Edits to a nanobody designed against Hfq

The target was the RNA chaperone Hfq from Acidobacteriota.

Target sequence: MINKPPINVQDGFFYQLRKDNTLVDVVLLSERKRLGRIKRFDKYALVLDVDGREEMIYKHAIASVSPTPVARPAAPAAPVPNPAPAP

Starting nanobody, numbered sequentially along the chain: QVQLQESGGGLVQAGGSLRLSCAAAGRTSRLAQVGWFRQAPGKEREFVGTMLLFSGTTYYADSVKGRFIISRDNAKNTVYLQMNSLKPEDTAVYYCAADDFVGVSEDDFDYWGQGTQVTVSS

In silico complex, binder last:
Amino acid sequence: MINKPPINVQDGFFYQLRKDNTLVDVVLLSERKRLGRIKRFDKYALVLDVDGREEMIYKHAIASVSPTPVARPAAPAAPVPNPAPAP
Amino acid sequence: QVQLQESGGGLVQAGGSLRLSCAAAGRTSRLAQVGWFRQAPGKEREFVGTMLLFSGTTYYADSVKGRFIISRDNAKNTVYLQMNSLKPEDTAVYYCAADDFVGVSEDDFDYWGQGTQVTVSS
Repeated sequence: MINKPPINVQDGFFYQLRKDNTLVDVVLLSERKRLGRIKRFDKYALVLDVDGREEMIYKHAIASVSPTPVARPAAPAAPVPNPAPAP
Repeated sequence: QVQLQESGGGLVQAGGSLRLSCAAAGRTSRLAQVGWFRQAPGKEREFVGTMLLFSGTTYYADSVKGRFIISRDNAKNTVYLQMNSLKPEDTAVYYCAADDFVGVSEDDFDYWGQGTQVTVSS
């Protein structure tokens, strides 16, 4: 059984993630994973934006929430965009 | 359904203090957040500070950090904005806002007061 952090730590963590619009990995107790951005939360739940769809996740079902690591520097300007225009 | 009413605005000299009140009525038990916003003439409404109601945690815009303090009286369903060391640039209409969820921008708040004028003279 996972002990939840104190409410001030939880609030600060979620608030900052929402403020920065950070992409997060949410791992559920079922070990399912959701990748999205926190849009809002209350005492019991958070609402995650997953590809433009909002999902409510109850905090008691969450094992962890962590920022998605930036695998590369903030997208440097690619010299040529990969998608070629297609008529 | 929640109704908010600001009070306590007025004229104050630079360096002075003023305390605003935001009284909430209606179905307030679900509220998760109260926020303060302000709008100066000719400017966009800007975030001032907020309190997360389930923990009492507060956050402030950089421009008011250290000068403004948000507090509450749960028995009166009222949140306060204590404004200290006021500057002429703090002159604005101040709005309280509330929502059932925690958010960060004015679009995240469903309930709004009508505003109270704060004028800081030189």

All structures and binding effects described here were predicted by computation, and none was measured in the laboratory.

The first trial changed the binder's CDR2 with T50->L/F54->Y/T57->G, and the variant ranked worse than the starting design. T50 had rested against the target's Y15, F54 had lain among its I7, D11, F41, D42 and K43, and T57 had hydrogen-bonded to its N8. Glycine cannot supply a side-chain hydrogen bond, and leucine needs more room than threonine. The variant could not be placed reliably on the target, so these remained only possible causes.

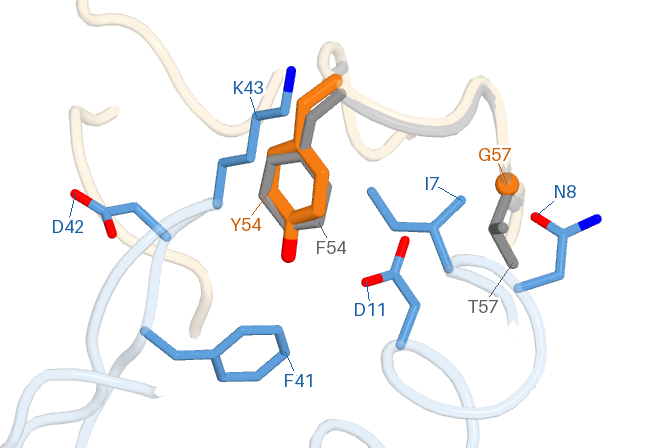
F54->Y/T57->G overlaid on the earlier pose near target I7, N8, D11 and F41 to K43, with old side chains in gray, new ones in orange and target residues in blue. These views use one predicted model apiece and draw its polar contacts as dashes; a bond that most other predictions lack is treated as absent in the text.

With S55->W/Y59->M/V102->W, predicted binding was reduced, and no dependable pose emerged. In the binder, S55 had hydrogen-bonded to the target's D11 and Y59 had leaned on its Y15. V102, in CDR3, had fitted against target Y15 and F41 while pairing backbone to backbone with F41. Tryptophans in place of two small residues may have crowded these close contacts.

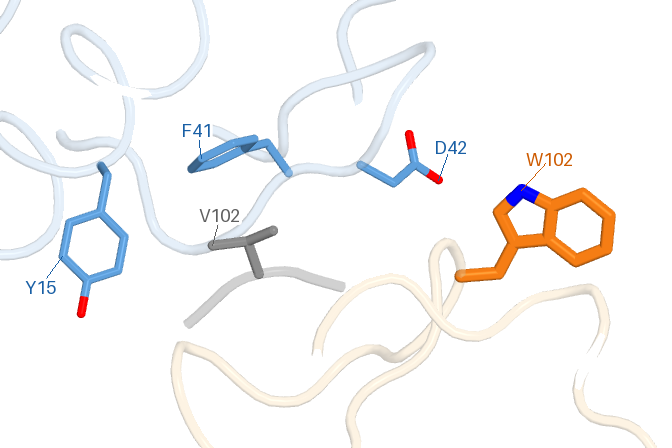
V102->W overlaid on the earlier pose, with target Y15, F41 and D42.

The conservative set L52->I/F54->Y/V102->I ranked about the same, and the starting design was kept. Binder I52 only grazed target D11 and F41, whereas L52 had packed against both and against Y15. Y54 lost the F41 contact but formed hydrogen bonds to D11 and the backbone of D42, while the binder's S55 lost its bond to D11. I102 preserved the valine's contacts. The gains and losses appeared to cancel.

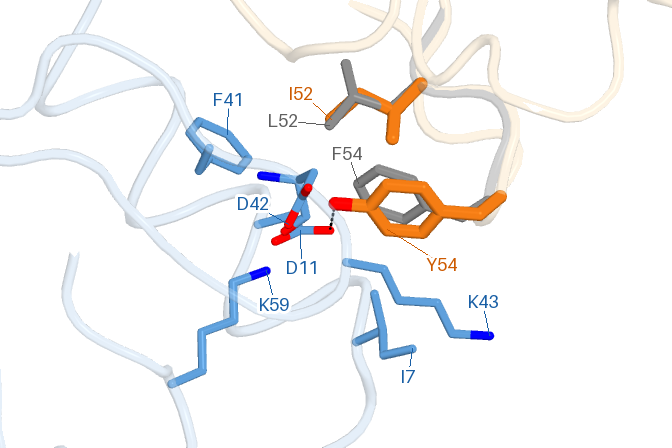
F54->Y/L52->I near target I7, D11 and F41 to K43, with the old binder overlaid on the new pose.

S55->E/Y59->P/F101->E scored far below the starting design. The edits put one carboxylate where the binder had hydrogen-bonded to target D11, and another where its CDR3 had rested on target R40 and D42. Charge repulsion from the two aspartates was plausible, as was backbone strain from the proline, but the binding geometry was too uncertain to show either.

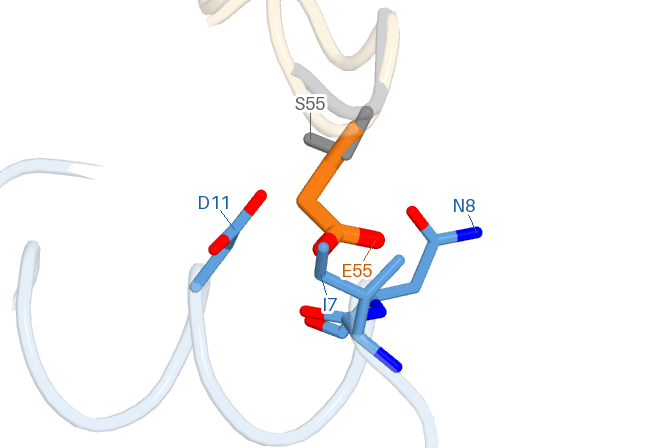
S55->E overlaid on the earlier pose, with target I7, N8 and D11.

The modelled interface also deteriorated sharply with L52->N/F54->K, which had no reliable placement. Both original binder residues had lain against the target's F41, and L52 against its Y15 as well. Polar replacements probably covered these aromatic rings poorly. Lysine could in principle have paired with target D11 or D42, but it would also have been close to K43.

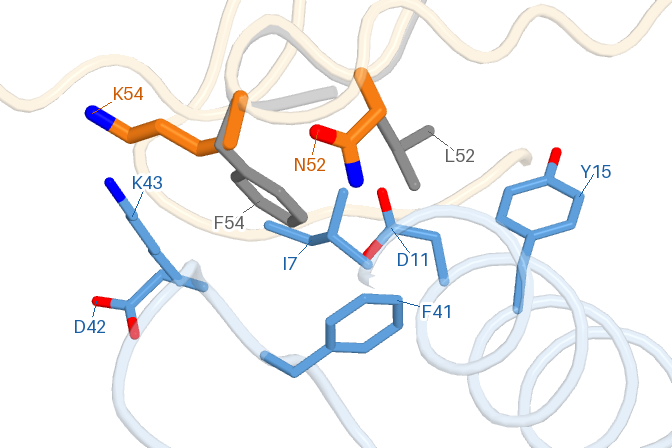
F54->K/L52->N overlaid on the earlier pose, with target D11, Y15 and F41 to K43.

In CDR3, V102->I/V104->W ranked far worse and left the pose undefined. Binder V104 had sat against Y15, R18 and K19 on the target's helix. Because I102 had kept its contacts in an earlier trial, the bulky tryptophan was the likelier cause, although it was not tested alone.

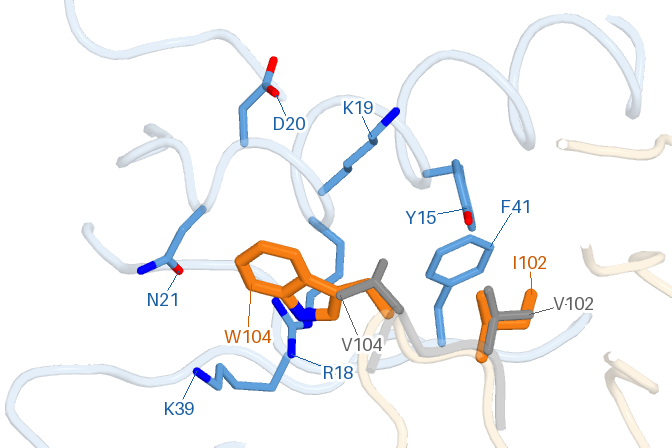
V104->W/V102->I overlaid on the earlier pose, with target Y15, R18, K19 and F41.

Y59->L/F101->M greatly improved predicted binding and became the best design so far. Binder L59 kept the contact with target Y15. Where F101 had packed against only R40 and D42 of the target, M101 also reached F41 and V47 and made a backbone hydrogen bond to R40. Elsewhere in the binder, T57 gained packing and a hydrogen bond with target D11, and D99 formed a salt bridge with target R40. The flexible, unbranched methionine may have settled onto the target's strands more closely than a rigid ring could, though the two edits were not separated.

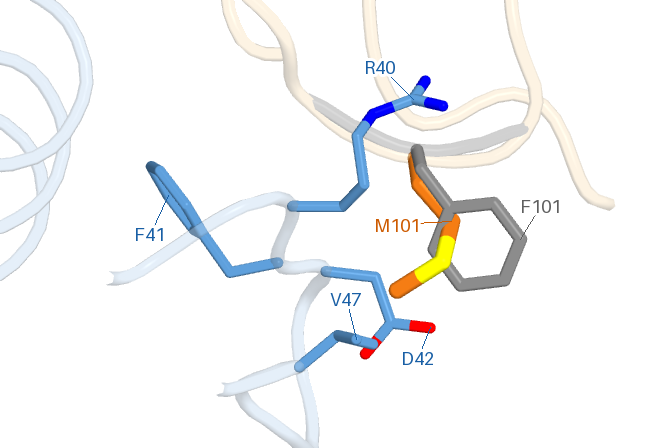
F101->M with target R40, F41, D42 and V47, the old binder overlaid on the new pose.

On that background, A32->K/L59->F/D99->S ranked better again and was carried forward as the best design so far. In CDR1, K32 packed against target D42, which the alanine had scarcely reached; the charges were complementary, but no salt bridge was seen. Binder F59 covered target G12 as well as Y15, plausibly because glycine leaves room for a flat ring. S99 gave up the salt bridge to target R40, so that bridge was evidently dispensable here. Binder M101 added a contact with target M56, while F54 lost its packing on target D11.

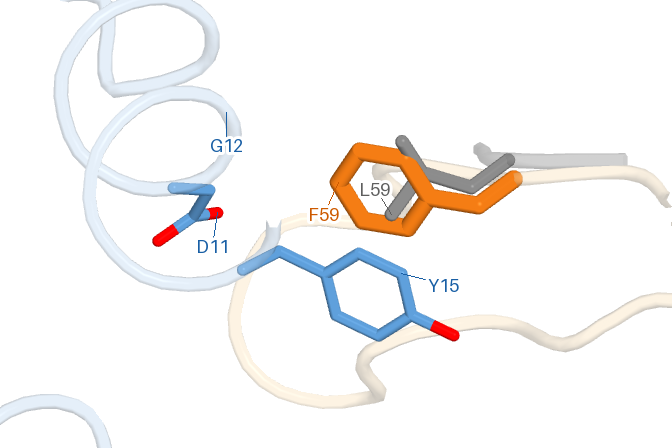
L59->F with target D11, G12 and Y15.

The modelled interaction became much weaker with S55->N/M101->D, and no trustworthy pose was found. Binder M101 had spanned the target's R40, F41, D42, V47 and M56. A short, charged aspartate would be expected to leave the nonpolar part of that patch uncovered and to repel D42. Asparagine may also have been unable to reproduce the serine's hydrogen bond to target D11.

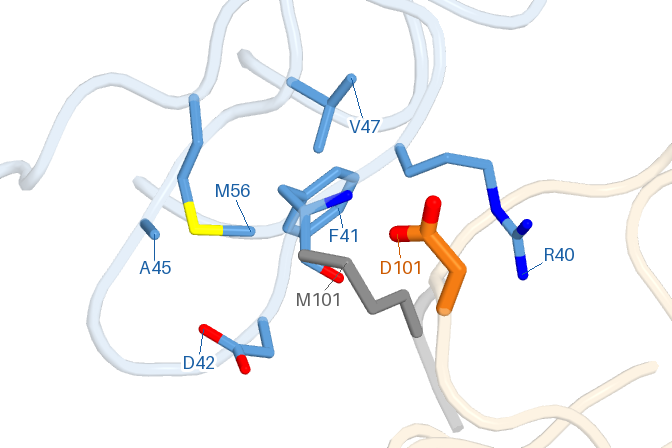
M101->D overlaid on the earlier pose, with target R40 to D42, V47 and M56.

F54->L/T57->P/D110->G scored far below the best design so far. The edits removed the binder's ring from target F41, D42 and K43, and replaced the threonine bonded to target D11 with a proline, which cannot donate a hydrogen bond. Binder D110 had made no lasting contact with the target, so any effect there was probably indirect, through the shape of CDR3. The new pose was unresolved.

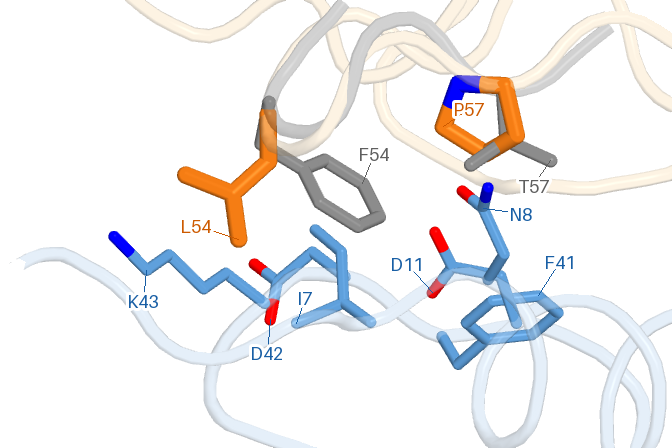
F54->L/T57->P overlaid on the earlier pose, with target N8, D11 and F41 to K43.

Predicted binding fell steeply with M101->Q/V104->Y, again without a credible pose. Glutamine is about as long as methionine, but its polar amide would be less suited to the target's V47 and M56. Tyrosine, like the earlier tryptophan, may have been too large for the valine's place against target Y15, R18 and K19.

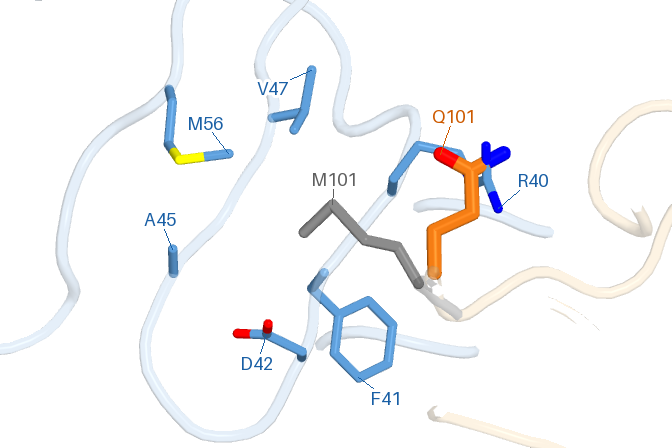
M101->Q overlaid on the earlier pose, with target R40 to D42, V47 and M56.

The next trial, L52->D/F54->G/S105->T, ranked far worse and could not be positioned with confidence. It placed an acid where the binder's leucine had touched target D11 and F41, and removed the neighbouring phenylalanine side chain altogether. Those changes seemed more likely to matter than the mild one at binder S105, which had only brushed target R18.

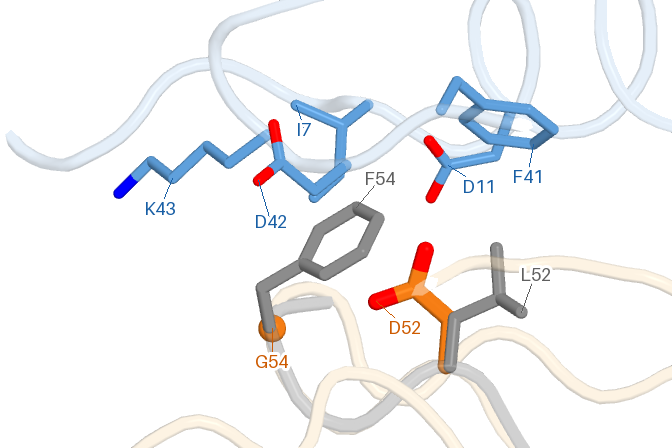
F54->G/L52->D overlaid on the earlier pose, with target D11 and F41 to K43.

With L52->T/F54->G/V104->A, the modelled interface deteriorated severely and the pose was again uncertain. This set added no charge, but it shrank three nonpolar binder side chains, two facing the target's F41 and one facing Y15, R18 and K19 on its helix. Lost packing alone may therefore have been enough.

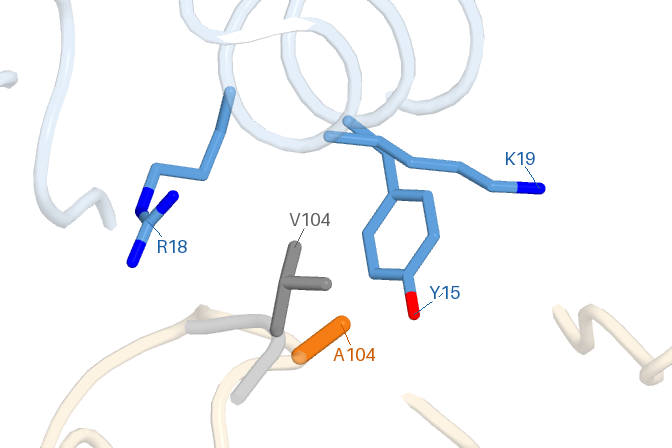
V104->A overlaid on the earlier pose, with target Y15, R18 and K19.

S55->L/M101->Y scored far below the best design so far and gave no settled binding geometry. Leucine removed the binder hydroxyl that had bonded to target D11. Tyrosine returned a rigid ring to position 101, where phenylalanine had reached less of the target than methionine, and it may have fitted poorly against target V47 and M56.

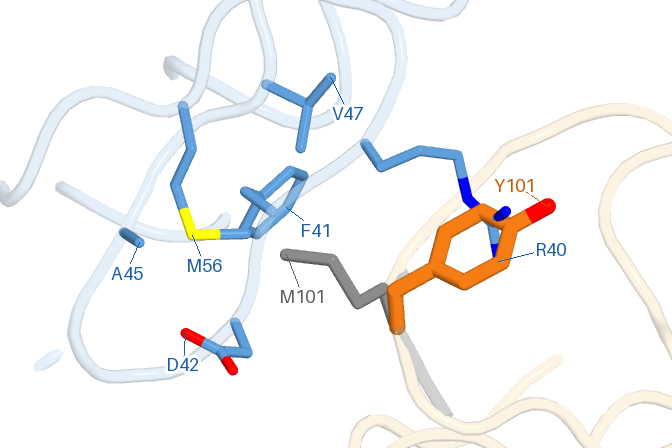
M101->Y overlaid on the earlier pose, with target R40 to D42, V47 and M56.

For F54->H/S99->R, predicted binding was greatly reduced. Histidine kept a ring at the binder position facing target F41, D42 and K43, but a smaller and more polar one. Arginine brought a long, positive side chain close to the target's R40, which the serine had hardly touched. Without a reliable pose, poorer packing could not be distinguished from repulsion.

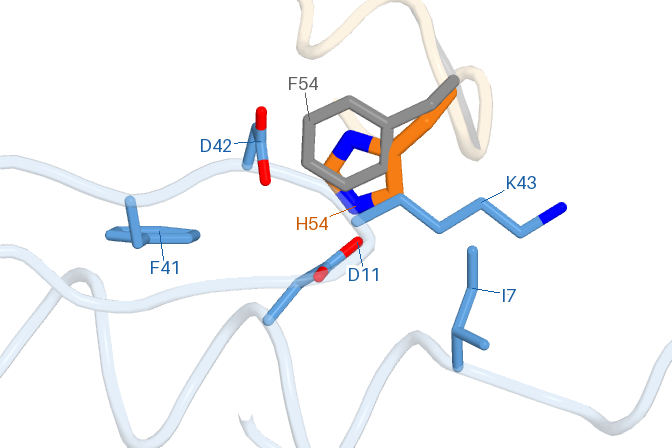
F54->H overlaid on the earlier pose, with target D11 and F41 to K43.

F54->R/F59->L made the modelled interaction far weaker, with no clear placement on the target. Binder L59 had been part of an earlier best design, although it had not reached target G12. That pointed to the arginine as the larger problem: like the lysine tried before, it replaced a nonpolar ring with a positive charge near the target's K43.

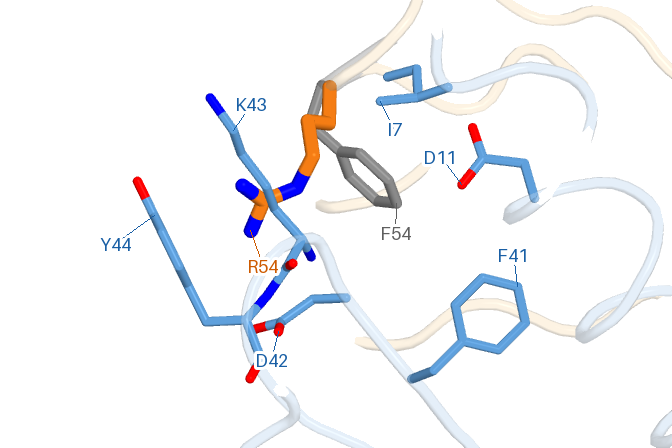
F54->R overlaid on the earlier pose, with target D11 and F41 to Y44.

The combination T57->H/M101->Y/S105->L ranked far worse, and its pose was unreliable. It enlarged the binder residue bonded to target D11, as well as the one at the edge of target R18. Tyrosine at 101 had now appeared in two poor variants with different partners, which suggested a bad fit there without proving it.

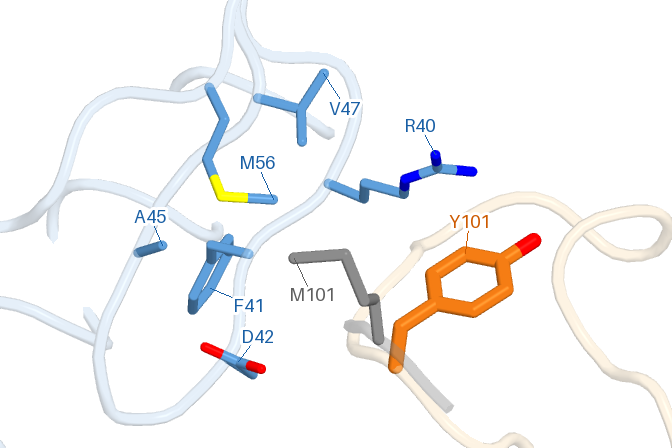
M101->Y with target R40 to D42, V47 and M56.

T50->F/T57->Y/M101->E also scored far below the best design so far and lacked a convincing pose. Two small binder threonines, one against target Y15 and the other against D11, became large aromatics that may have crowded the helix. Glutamate might have paired with the target's R40, but it would also have faced D42 and the nonpolar V47 and M56.

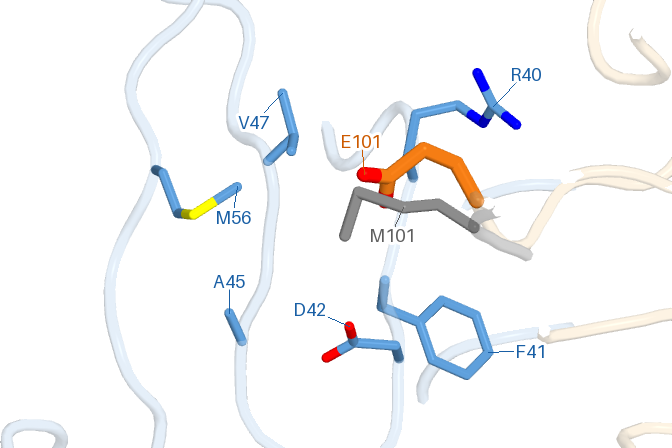
M101->E overlaid on the earlier pose, with target R40 to D42, V47 and M56.

Predicted binding was much reduced by L52->Y/V102->T/D108->Y, and the complex could not be modelled with confidence. Binder D108 had formed a salt bridge with target R18, which tyrosine cannot make, and had also contacted R40. Threonine kept the shape of V102 but put a hydroxyl against target Y15 and F41, while the tyrosine at 52 added bulk beside target D11 and F41. Any of these could have contributed.

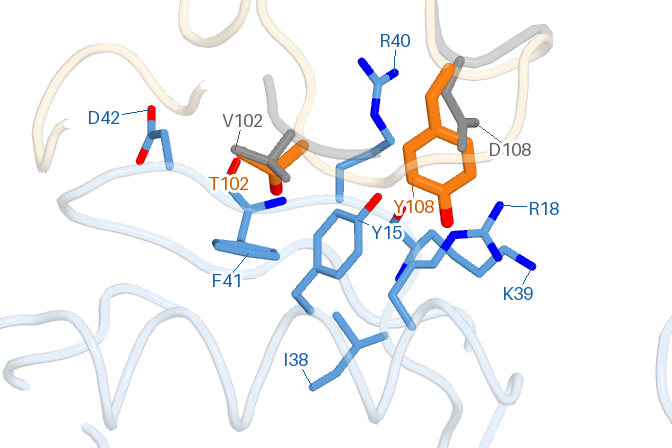
V102->T/D108->Y overlaid on the earlier pose, with target Y15, R18, R40 and F41.

The best design overall came from the eighth trial and differed from the start by A32->K/Y59->F/D99->S/F101->M. It ranked far better than the starting design, and its predicted interface was moderately confident.

Final design: QVQLQESGGGLVQAGGSLRLSCAAAGRTSRLKQVGWFRQAPGKEREFVGTMLLFSGTTFYADSVKGRFIISRDNAKNTVYLQMNSLKPEDTAVYYCAASDMVGVSEDDFDYWGQGTQVTVSS

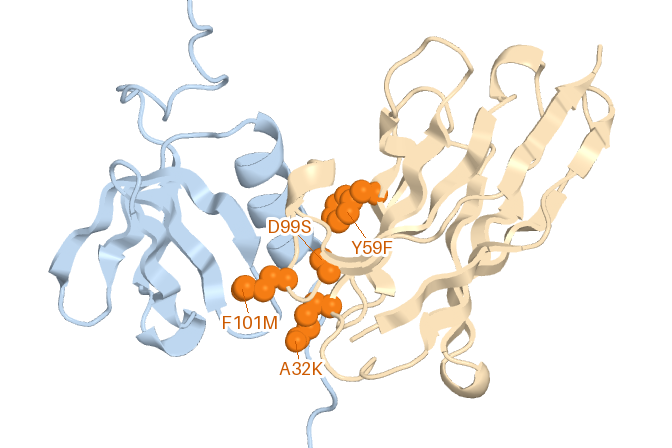
The whole final complex, with the target in pale blue, the binder in pale orange and the side chains that differ from the start as orange spheres.

The predictions favored a binder that covered both the target's helix, from D11 to K19, and the adjoining strand and loop, from R40 to K43. In CDR3, they favored a flexible, nonpolar methionine at 101, reaching target F41, V47 and M56. They also favored compact, branched side chains at 102 and 104 against target Y15, with the backbone of 102 paired to F41, and an aspartate at 108 facing target R18. In CDR2, the preferred arrangement was leucine at 52 and phenylalanine at 54 over target F41, small hydroxyl residues at 55 and 57 bonded to D11, and threonine at 50 and phenylalanine at 59 against Y15. Lysine at 32 in CDR1 was accommodated beside target D42, and isoleucine at 52 and 102 with tyrosine at 54 was tolerated as a set.

The predictions disfavored variants with charged, polar or tyrosine side chains at binder position 101, anything but phenylalanine or tyrosine at 54, or large aromatics in place of the valines at 102 and 104. The same was true of variants that stripped the nonpolar cover from target F41 or replaced the hydroxyl residues facing D11. Because every trial combined edits, these preferences were inferred from sets of changes, and none was established for a single position.